# Edits to a minibinder against the ATP synthase epsilon chain

The target is the ATP synthase epsilon chain: MQTKTEENDVQTKTLLTLKIITPTGIFAEIENVVSIVAETTEGSLGILPHRLDCAAALAPGIFSYQQSGKSHIYMAVDQGALVKTGLNVNVSVRNAIVGKDLAQLHEAIEKVYLNLSEEEKQARAVMQNLESNFLSRMARYHDE

The starting binder is: SVSEEEKEMMKKMASNQQDNILKFLSEIVEKNFNEKLFETVYRTLKLNLGLFHALGIFDDETVKEIKEKAKKVKEKYLEKKRKRQ

Predicted starting complex, target first:
Amino acid sequence: MQTKTEENDVQTKTLLTLKIITPTGIFAEIENVVSIVAETTEGSLGILPHRLDCAAALAPGIFSYQQSGKSHIYMAVDQGALVKTGLNVNVSVRNAIVGKDLAQLHEAIEKVYLNLSEEEKQARAVMQNLESNFLSRMARYHDE
Amino acid sequence: SVSEEEKEMMKKMASNQQDNILKFLSEIVEKNFNEKLFETVYRTLKLNLGLFHALGIFDDETVKEIKEKAKKVKEKYLEKKRKRQ
């Protein structure tokens, strides 16, 4: 049973903290998150505050979260990783687009992430260097 | 339905991303010049800017402001590219 038995009178709220990081910096830091849904390489993954810690490889797809008392927020994300440690969820993706129009988000996934033009294929080759460096920084950040 | 507070949060997230990309582009020009990297990241900036506009996350004024910042960074890039031959 979790009570206020800690010496420190820190807020013990049991909701998730979500941090979304891209190679160019922090995209978002969001508190009071009740639920997260992400698309992984093995299917959809739902994350709740009281679920077990996990790590997952993210596929390009729709990422969503909901804060307490608010509507769902949707994002189009590229490949990446998600790590839940306690109430902290860290998401590292190559790119993220936030929005409310799911049809346009799906189009963005197809044009940018899944159905590459010749320019996008060349861009992804260069982005592999960013991804490698980004994942390396993510690993150090997680260990701290 | 999405509240006005939630719309403002989405705009803040999008704005923060654009600012971070612009800073990264400046660092490429100033600290570790790399033509392929700059061009790739610059294309990402423009694509995301266009999508945020189409999605209603950015209004015309915000798009104009970011385009001006992007133009200035691109001008610095092009000048440095010319000097390096």

All structures and outcomes here are computed predictions about the interface, not measurements.

## A54→T/L55→I

In the binder's second helix, A54 grazes target Q104, while L55 rests against target Q104 and L105. Is A54→T/L55→I a weaker or stronger partner than the start?

Weaker, by prediction, so the start remains the current lead. No reliable pose emerges. Both new side chains branch near the backbone, which may suit a helix poorly, but neither edit can be blamed alone.

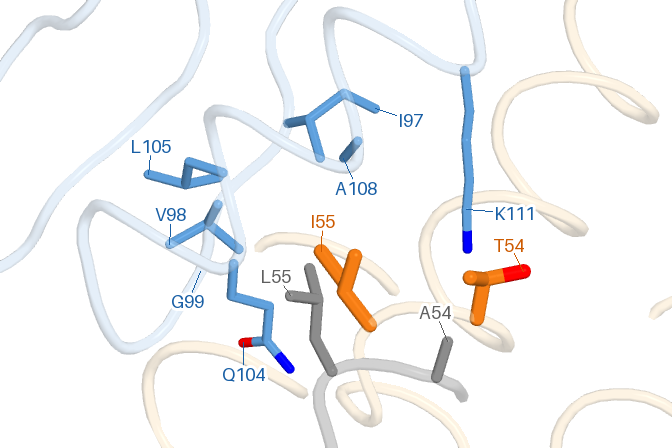
A54→T/L55→I near target Q104, L105 and A108, with old side chains gray, new ones orange and target residues blue. Here and below, any dashes link polar atoms that lie close in one sampled model; the text goes by what most predictions agree on, which may be fewer bonds.

## V41→Y

Binder V41, in the second helix, has no steady contact with the target. Would you agree that V41→Y makes a better binder?

It is predicted to bind better and becomes the current lead. Y41 meets target T24, probably because its ring spans a gap that valine cannot. Binder M13 and L47 also gain contacts with target I30 and M127, respectively.

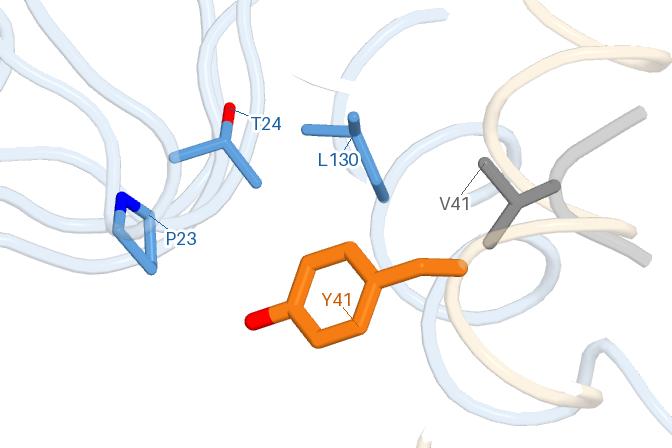
V41→Y beside target P23, T24 and L130.

## Q17→L

In the binder's first helix, Q17 lies against target F27 and hydrogen-bonds to the backbone of target A96. Is Q17→L a stronger binder?

No, it is predicted to be far weaker, with no dependable pose. Leucine cannot make that hydrogen bond and may leave a buried backbone group without a partner.

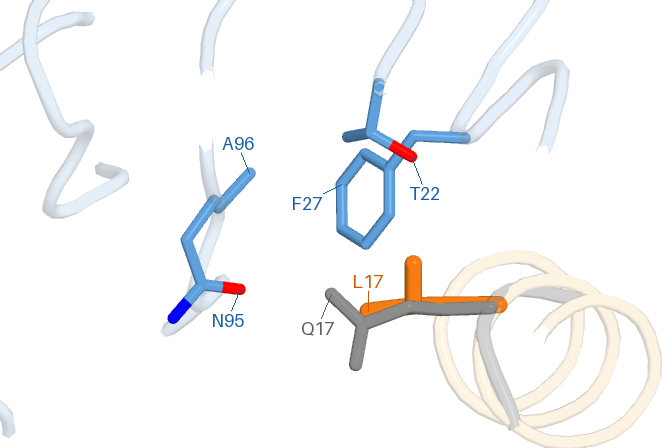
Q17→L overlaid on the earlier pose, near target F27 and A96.

## K46→R

Binder K46, in the second helix, forms a salt bridge with target E120. Does K46→R bind more tightly than the current lead?

No, computed binding is essentially unchanged, and lysine stays. Arginine keeps the charge but makes no steady target contact, suggesting that the bridge contributes little.

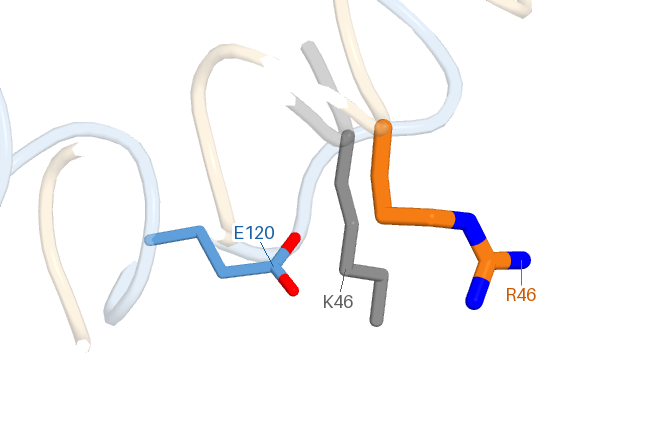
K46→R with target E120.

## L51→W/L55→W

On the second helix, binder L51 nestles among target I97, A108, I109 and V112. Binder L55 touches target Q104, L105 and A108, and its backbone hydrogen-bonds to Q104. Does L51→W/L55→W make a weaker or stronger partner?

A weaker one, as modelled, and its placement is uncertain. Two bulky rings may overfill the space between the target's strand and helix, though their effects cannot be separated.

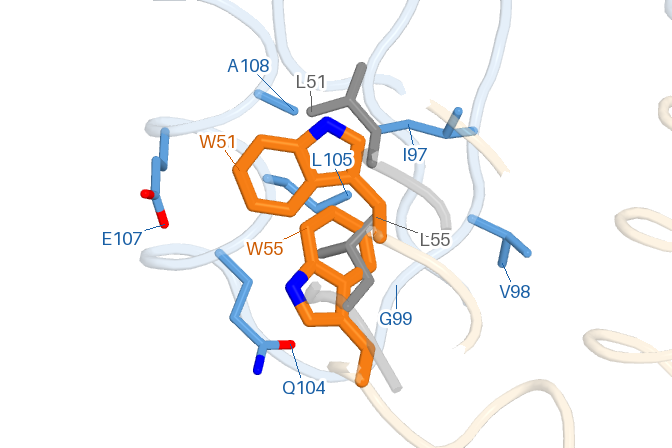
L51→W/L55→W near target I97, Q104, L105 and A108.

## M13→E

Binder M13 reaches from the first helix to target F27, A28, I30, M75 and V98. Is it fair to expect better binding from M13→E?

No, predicted binding is far worse, and no convincing complex forms. Placing a charge among these nonpolar strand residues probably costs glutamate its water without offering a partner in return.

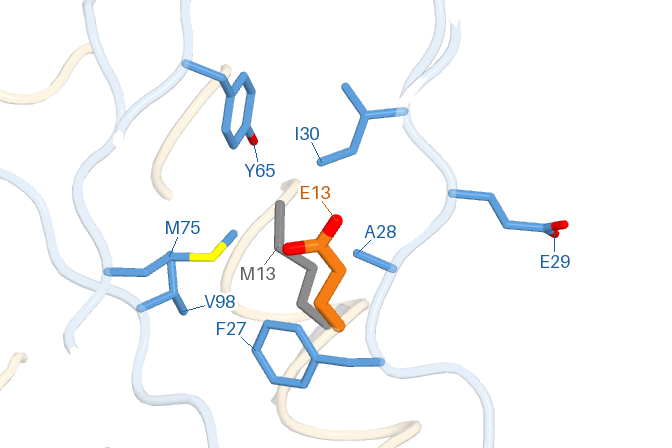
M13→E overlaid on the earlier pose, among target F27, I30, M75 and V98.

## T44→W

Binder T44, in the second helix, only brushes target N95. Is the T44→W variant a stronger binder?

No, it is computed to be much weaker and has no trustworthy pose. A light contact need not mean spare room, and tryptophan may simply be too large here.

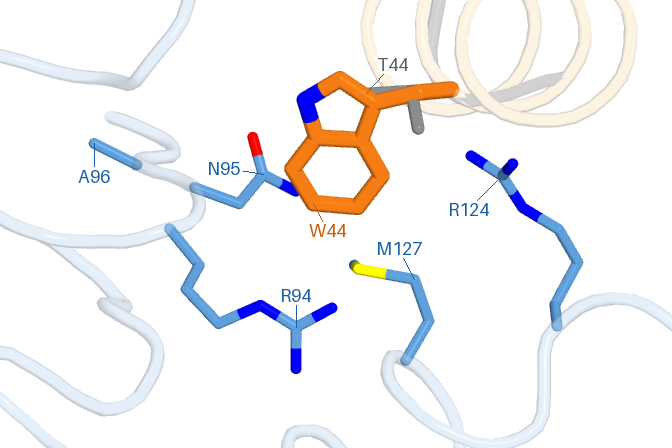
T44→W overlaid on the earlier pose, near target R94, N95 and M127.

## V2→N/N16→F

V2, in the binder's opening loop, leans on target K100, while its first-helix N16 skims target I26 and F27. Does V2→N/N16→F bind more tightly?

No, predicted binding is far weaker, with no settled placement. Losing valine's nonpolar contact or crowding the target strand with phenylalanine could each contribute; this step does not distinguish them.

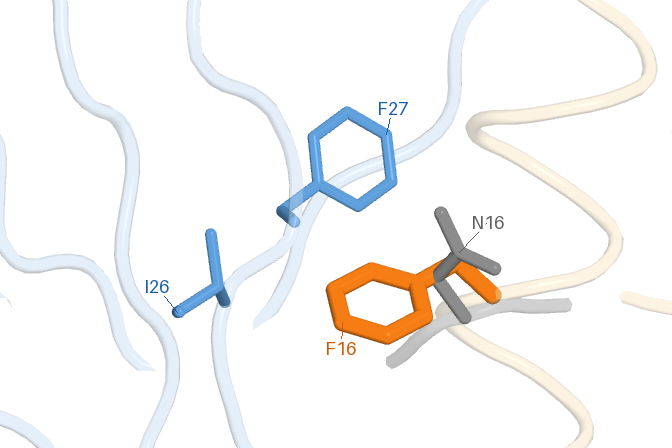
N16→F beside target I26 and F27.

## L55→H

Binder L55 sits against Q104, L105 and A108 on a target helix. Is L55→H a weaker or stronger partner?

Far weaker, the prediction suggests, and no reliable pose is found. Histidine's flat, polar ring is probably a poor substitute for leucine's branched, nonpolar tip.

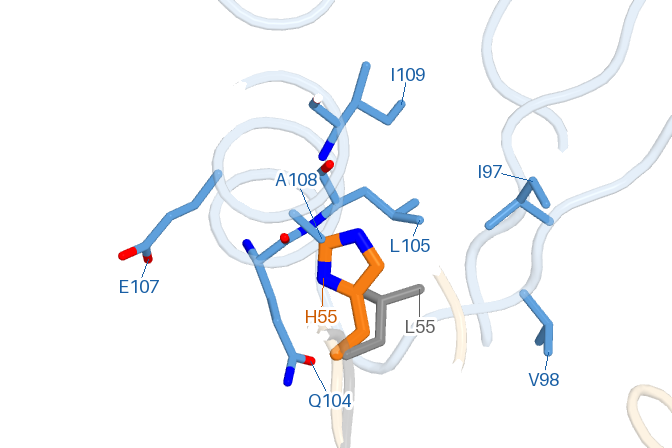
L55→H overlaid on the earlier pose, near target Q104, L105 and A108.

## M10→R

Binder M10, in the first helix, lies across target V98, G99 and K100. Would you agree that M10→R improves on the current lead?

The prediction disagrees: binding is far worse and the pose uncertain. Arginine likely disturbs nonpolar packing while bringing a positive charge close to target K100.

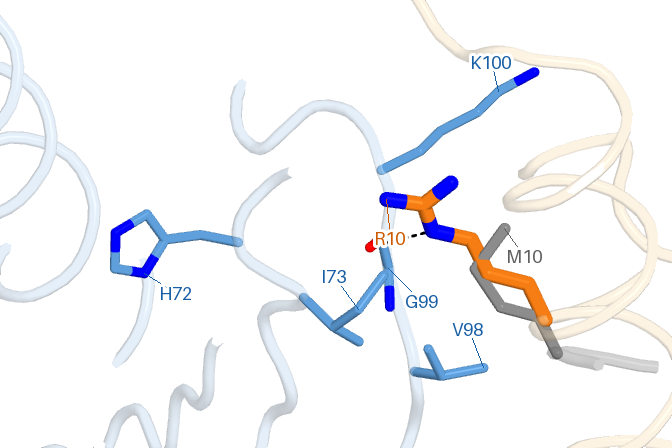
M10→R near target I73, V98, G99 and K100.

## G50→A

Binder G50, within the second helix, makes only glancing contact with target V112. Is G50→A a stronger binder?

Yes, it is predicted to be stronger, and A50 joins Y41 in the current lead. The added methyl group settles against target V112. It plausibly fills a small gap and also steadies the helix, since alanine favors that shape more than glycine does.

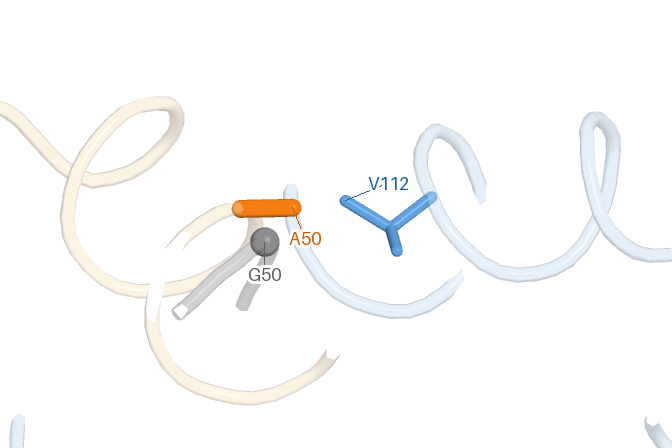
G50→A beside target V112.

## T40→E/L47→I

In the binder's second helix, T40 grazes target M127, and L47 contacts target L116 and R124. Does T40→E/L47→I bind more tightly?

Yes, modelled binding is tighter, and both edits enter the current lead. E40 has no steady target contact, while I47 touches target L116 and M127. Isoleucine may fit this nonpolar pair better, or glutamate may favor the helix, so neither earns sole credit.

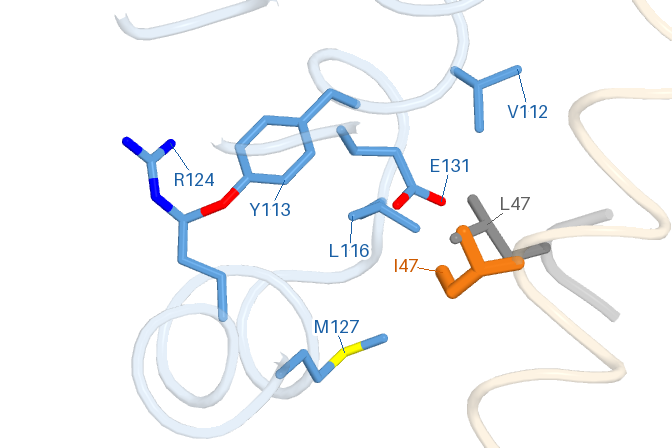
L47→I near target L116, R124 and M127.

## N48→Y

Binder N48, in the second helix, hydrogen-bonds to target N95 and rests on target I97. Is N48→Y a weaker or stronger partner?

Much weaker, as computed. The binder adopts a different pose, where Y48 touches target A81 and E131 and hydrogen-bonds to the latter. Tyrosine is probably too long to reproduce asparagine's close polar fit.

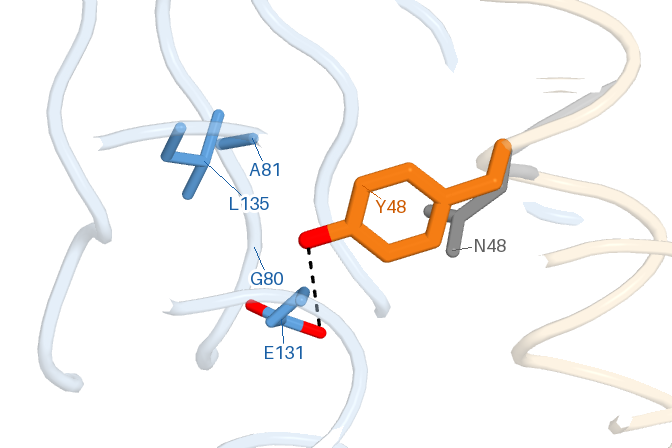
N48→Y near target A81 and E131, with the old binder overlaid on the new pose.

## F24→A

Binder F24, in the first helix, presses against T24 in a target loop. Is it fair to call F24→A a better binder?

No, it is predicted to bind far worse. Binder A24 has no steady contact, and the pose shifts. Binder S1 loses its hydrogen bond to target S71, binder E6 its packing there, and binder M10 its contact with target I73. The ring thus seems to help position the whole helix.

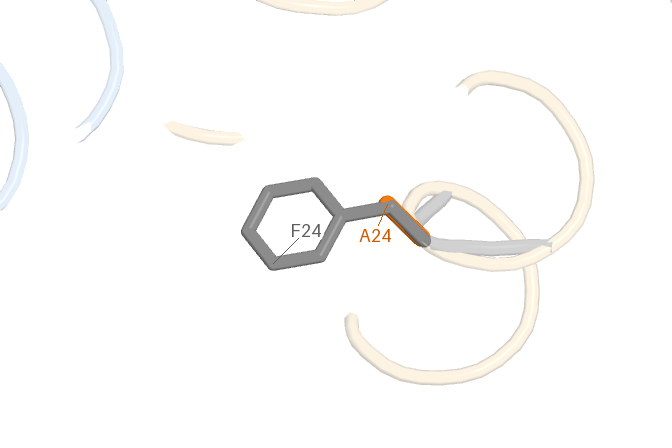
F24→A with the old binder overlaid on the new pose and no target residue near enough to draw.

## L55→F

Binder L55 still touches target Q104, L105 and A108. Is L55→F a stronger binder?

No, predicted binding is much weaker. F55 contacts target I97, G99, Q104 and L105, and binder E6 gains target I73. However, binder V2, A50 and L51 lose target K100, V112 and I109, respectively. The larger ring appears to fit at the expense of packing elsewhere.

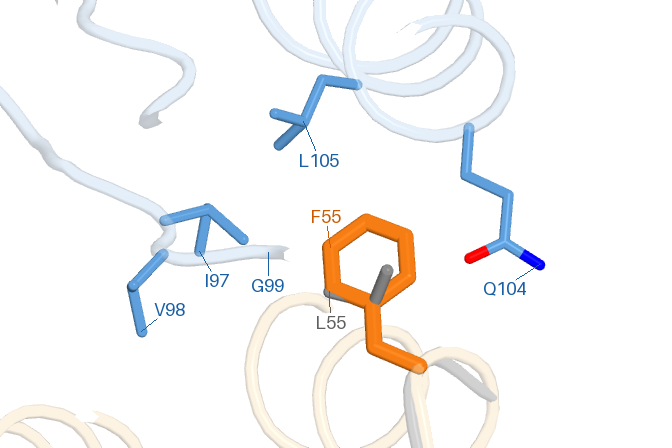
L55→F near target I97, G99, Q104 and L105, with the old binder overlaid on the new pose.

## E6→I

Early in the first helix, binder E6 lies against target K70 and S71, hydrogen-bonding to the serine's side chain and backbone. Does E6→I bind more tightly?

No, computed binding is far weaker, without a dependable pose. Isoleucine's side chain cannot accept hydrogen bonds, which probably releases this end of the helix from the target loop.

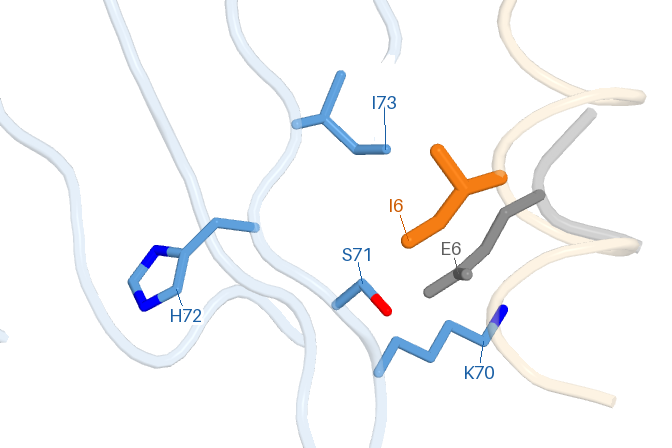
E6→I overlaid on the earlier pose, near target K70 and S71.

## K46→G

Binder K46 retains its salt bridge to target E120 in the current lead. Is K46→G a weaker or stronger partner?

Far weaker, by prediction, with no clear placement. Since arginine gives up the bridge at little cost, the likelier cause is that flexible glycine destabilizes the second helix.

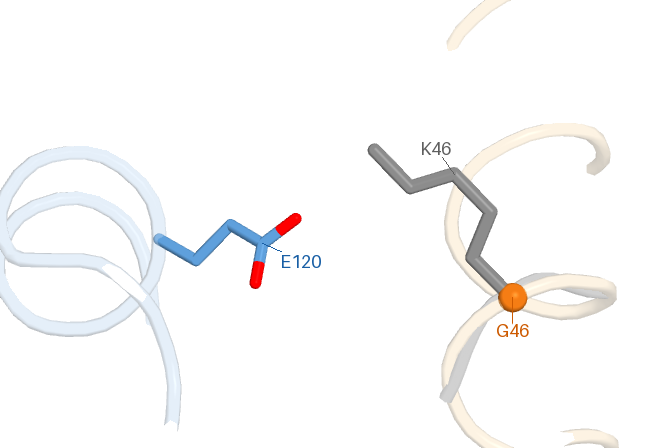
K46→G overlaid on the earlier pose, with target E120.

## L55→D

Binder L55 combines packing against target Q104, L105 and A108 with a backbone hydrogen bond to Q104. Would you agree that L55→D binds better?

It binds far worse in the prediction. D55 instead touches target K100 and hydrogen-bonds to its backbone. Binder E40 gains a salt bridge with target R94, and binder I47 reaches target V112, but these additions apparently cannot replace leucine's nonpolar fit.

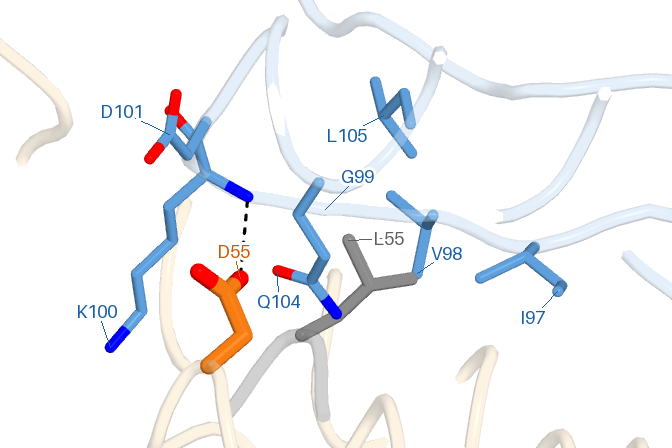
L55→D near target K100, Q104 and L105.

## M13→V

Binder M13 spans the nonpolar patch of target F27, A28, I30, M75 and V98. Is M13→V a stronger binder?

No, it is modelled as far weaker. V13 keeps only target F27 and A28, while binder E6 and M10 lose their packing against target S71 and I73, respectively. Valine is nonpolar but seems too short to cover the patch.

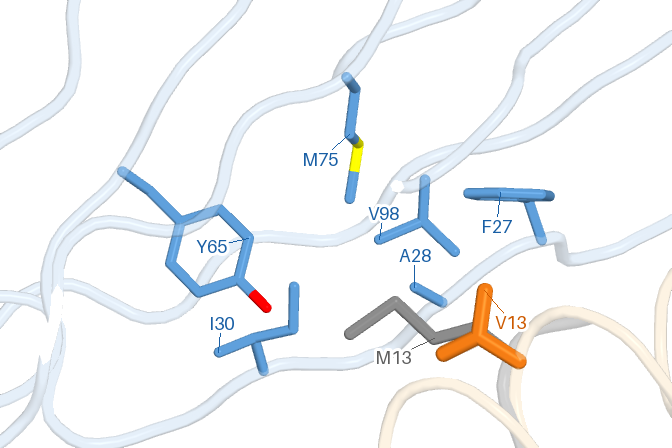
M13→V among target F27, A28, I30, M75 and V98.

## T40→E/V41→Y/L47→I/G50→A

The best design in the series carries these four edits. It is predicted to bind far better than the start, with a confidently modelled interface.

Its sequence is: SVSEEEKEMMKKMASNQQDNILKFLSEIVEKNFNEKLFEEYYRTLKINLALFHALGIFDDETVKEIKEKAKKVKEKYLEKKRKRQ

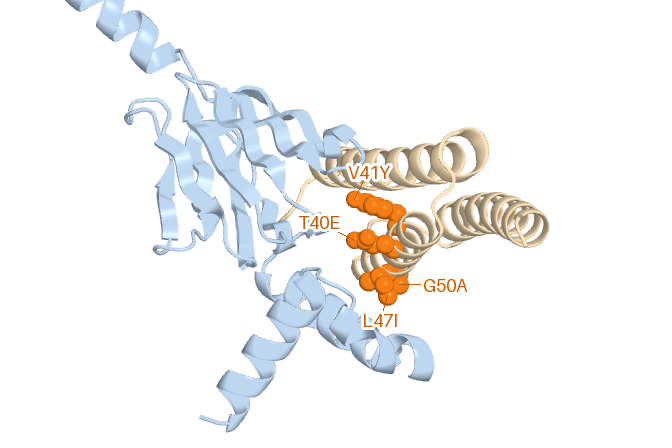
The final complex, with the target pale blue, the binder pale orange and the side chains of T40→E/V41→Y/L47→I/G50→A as orange spheres.

What does this target want from a binder?

On the binder's first helix, the predictions favor long, nonpolar methionines at 10 and 13 against the target's strands. They also favor aromatic rings at binder positions 24 and 41, both meeting target T24. Polar side chains belong where they have precise partners: binder E6 with target S71, binder Q17 with the backbone of target A96, and binder N48 with target N95.

Along the second helix, the predictions favor modest nonpolar side chains: alanine at 50, leucine at 55 and, on evidence from paired edits only, leucine at 51 and isoleucine at 47 alongside E40. Position 46 accepts lysine or arginine.

They disfavor glycine at 46, charge at 10, 13 or 55, shorter side chains at 13 or 24, nonpolar replacements at 6 or 17, and rings at 44, 48 or 55.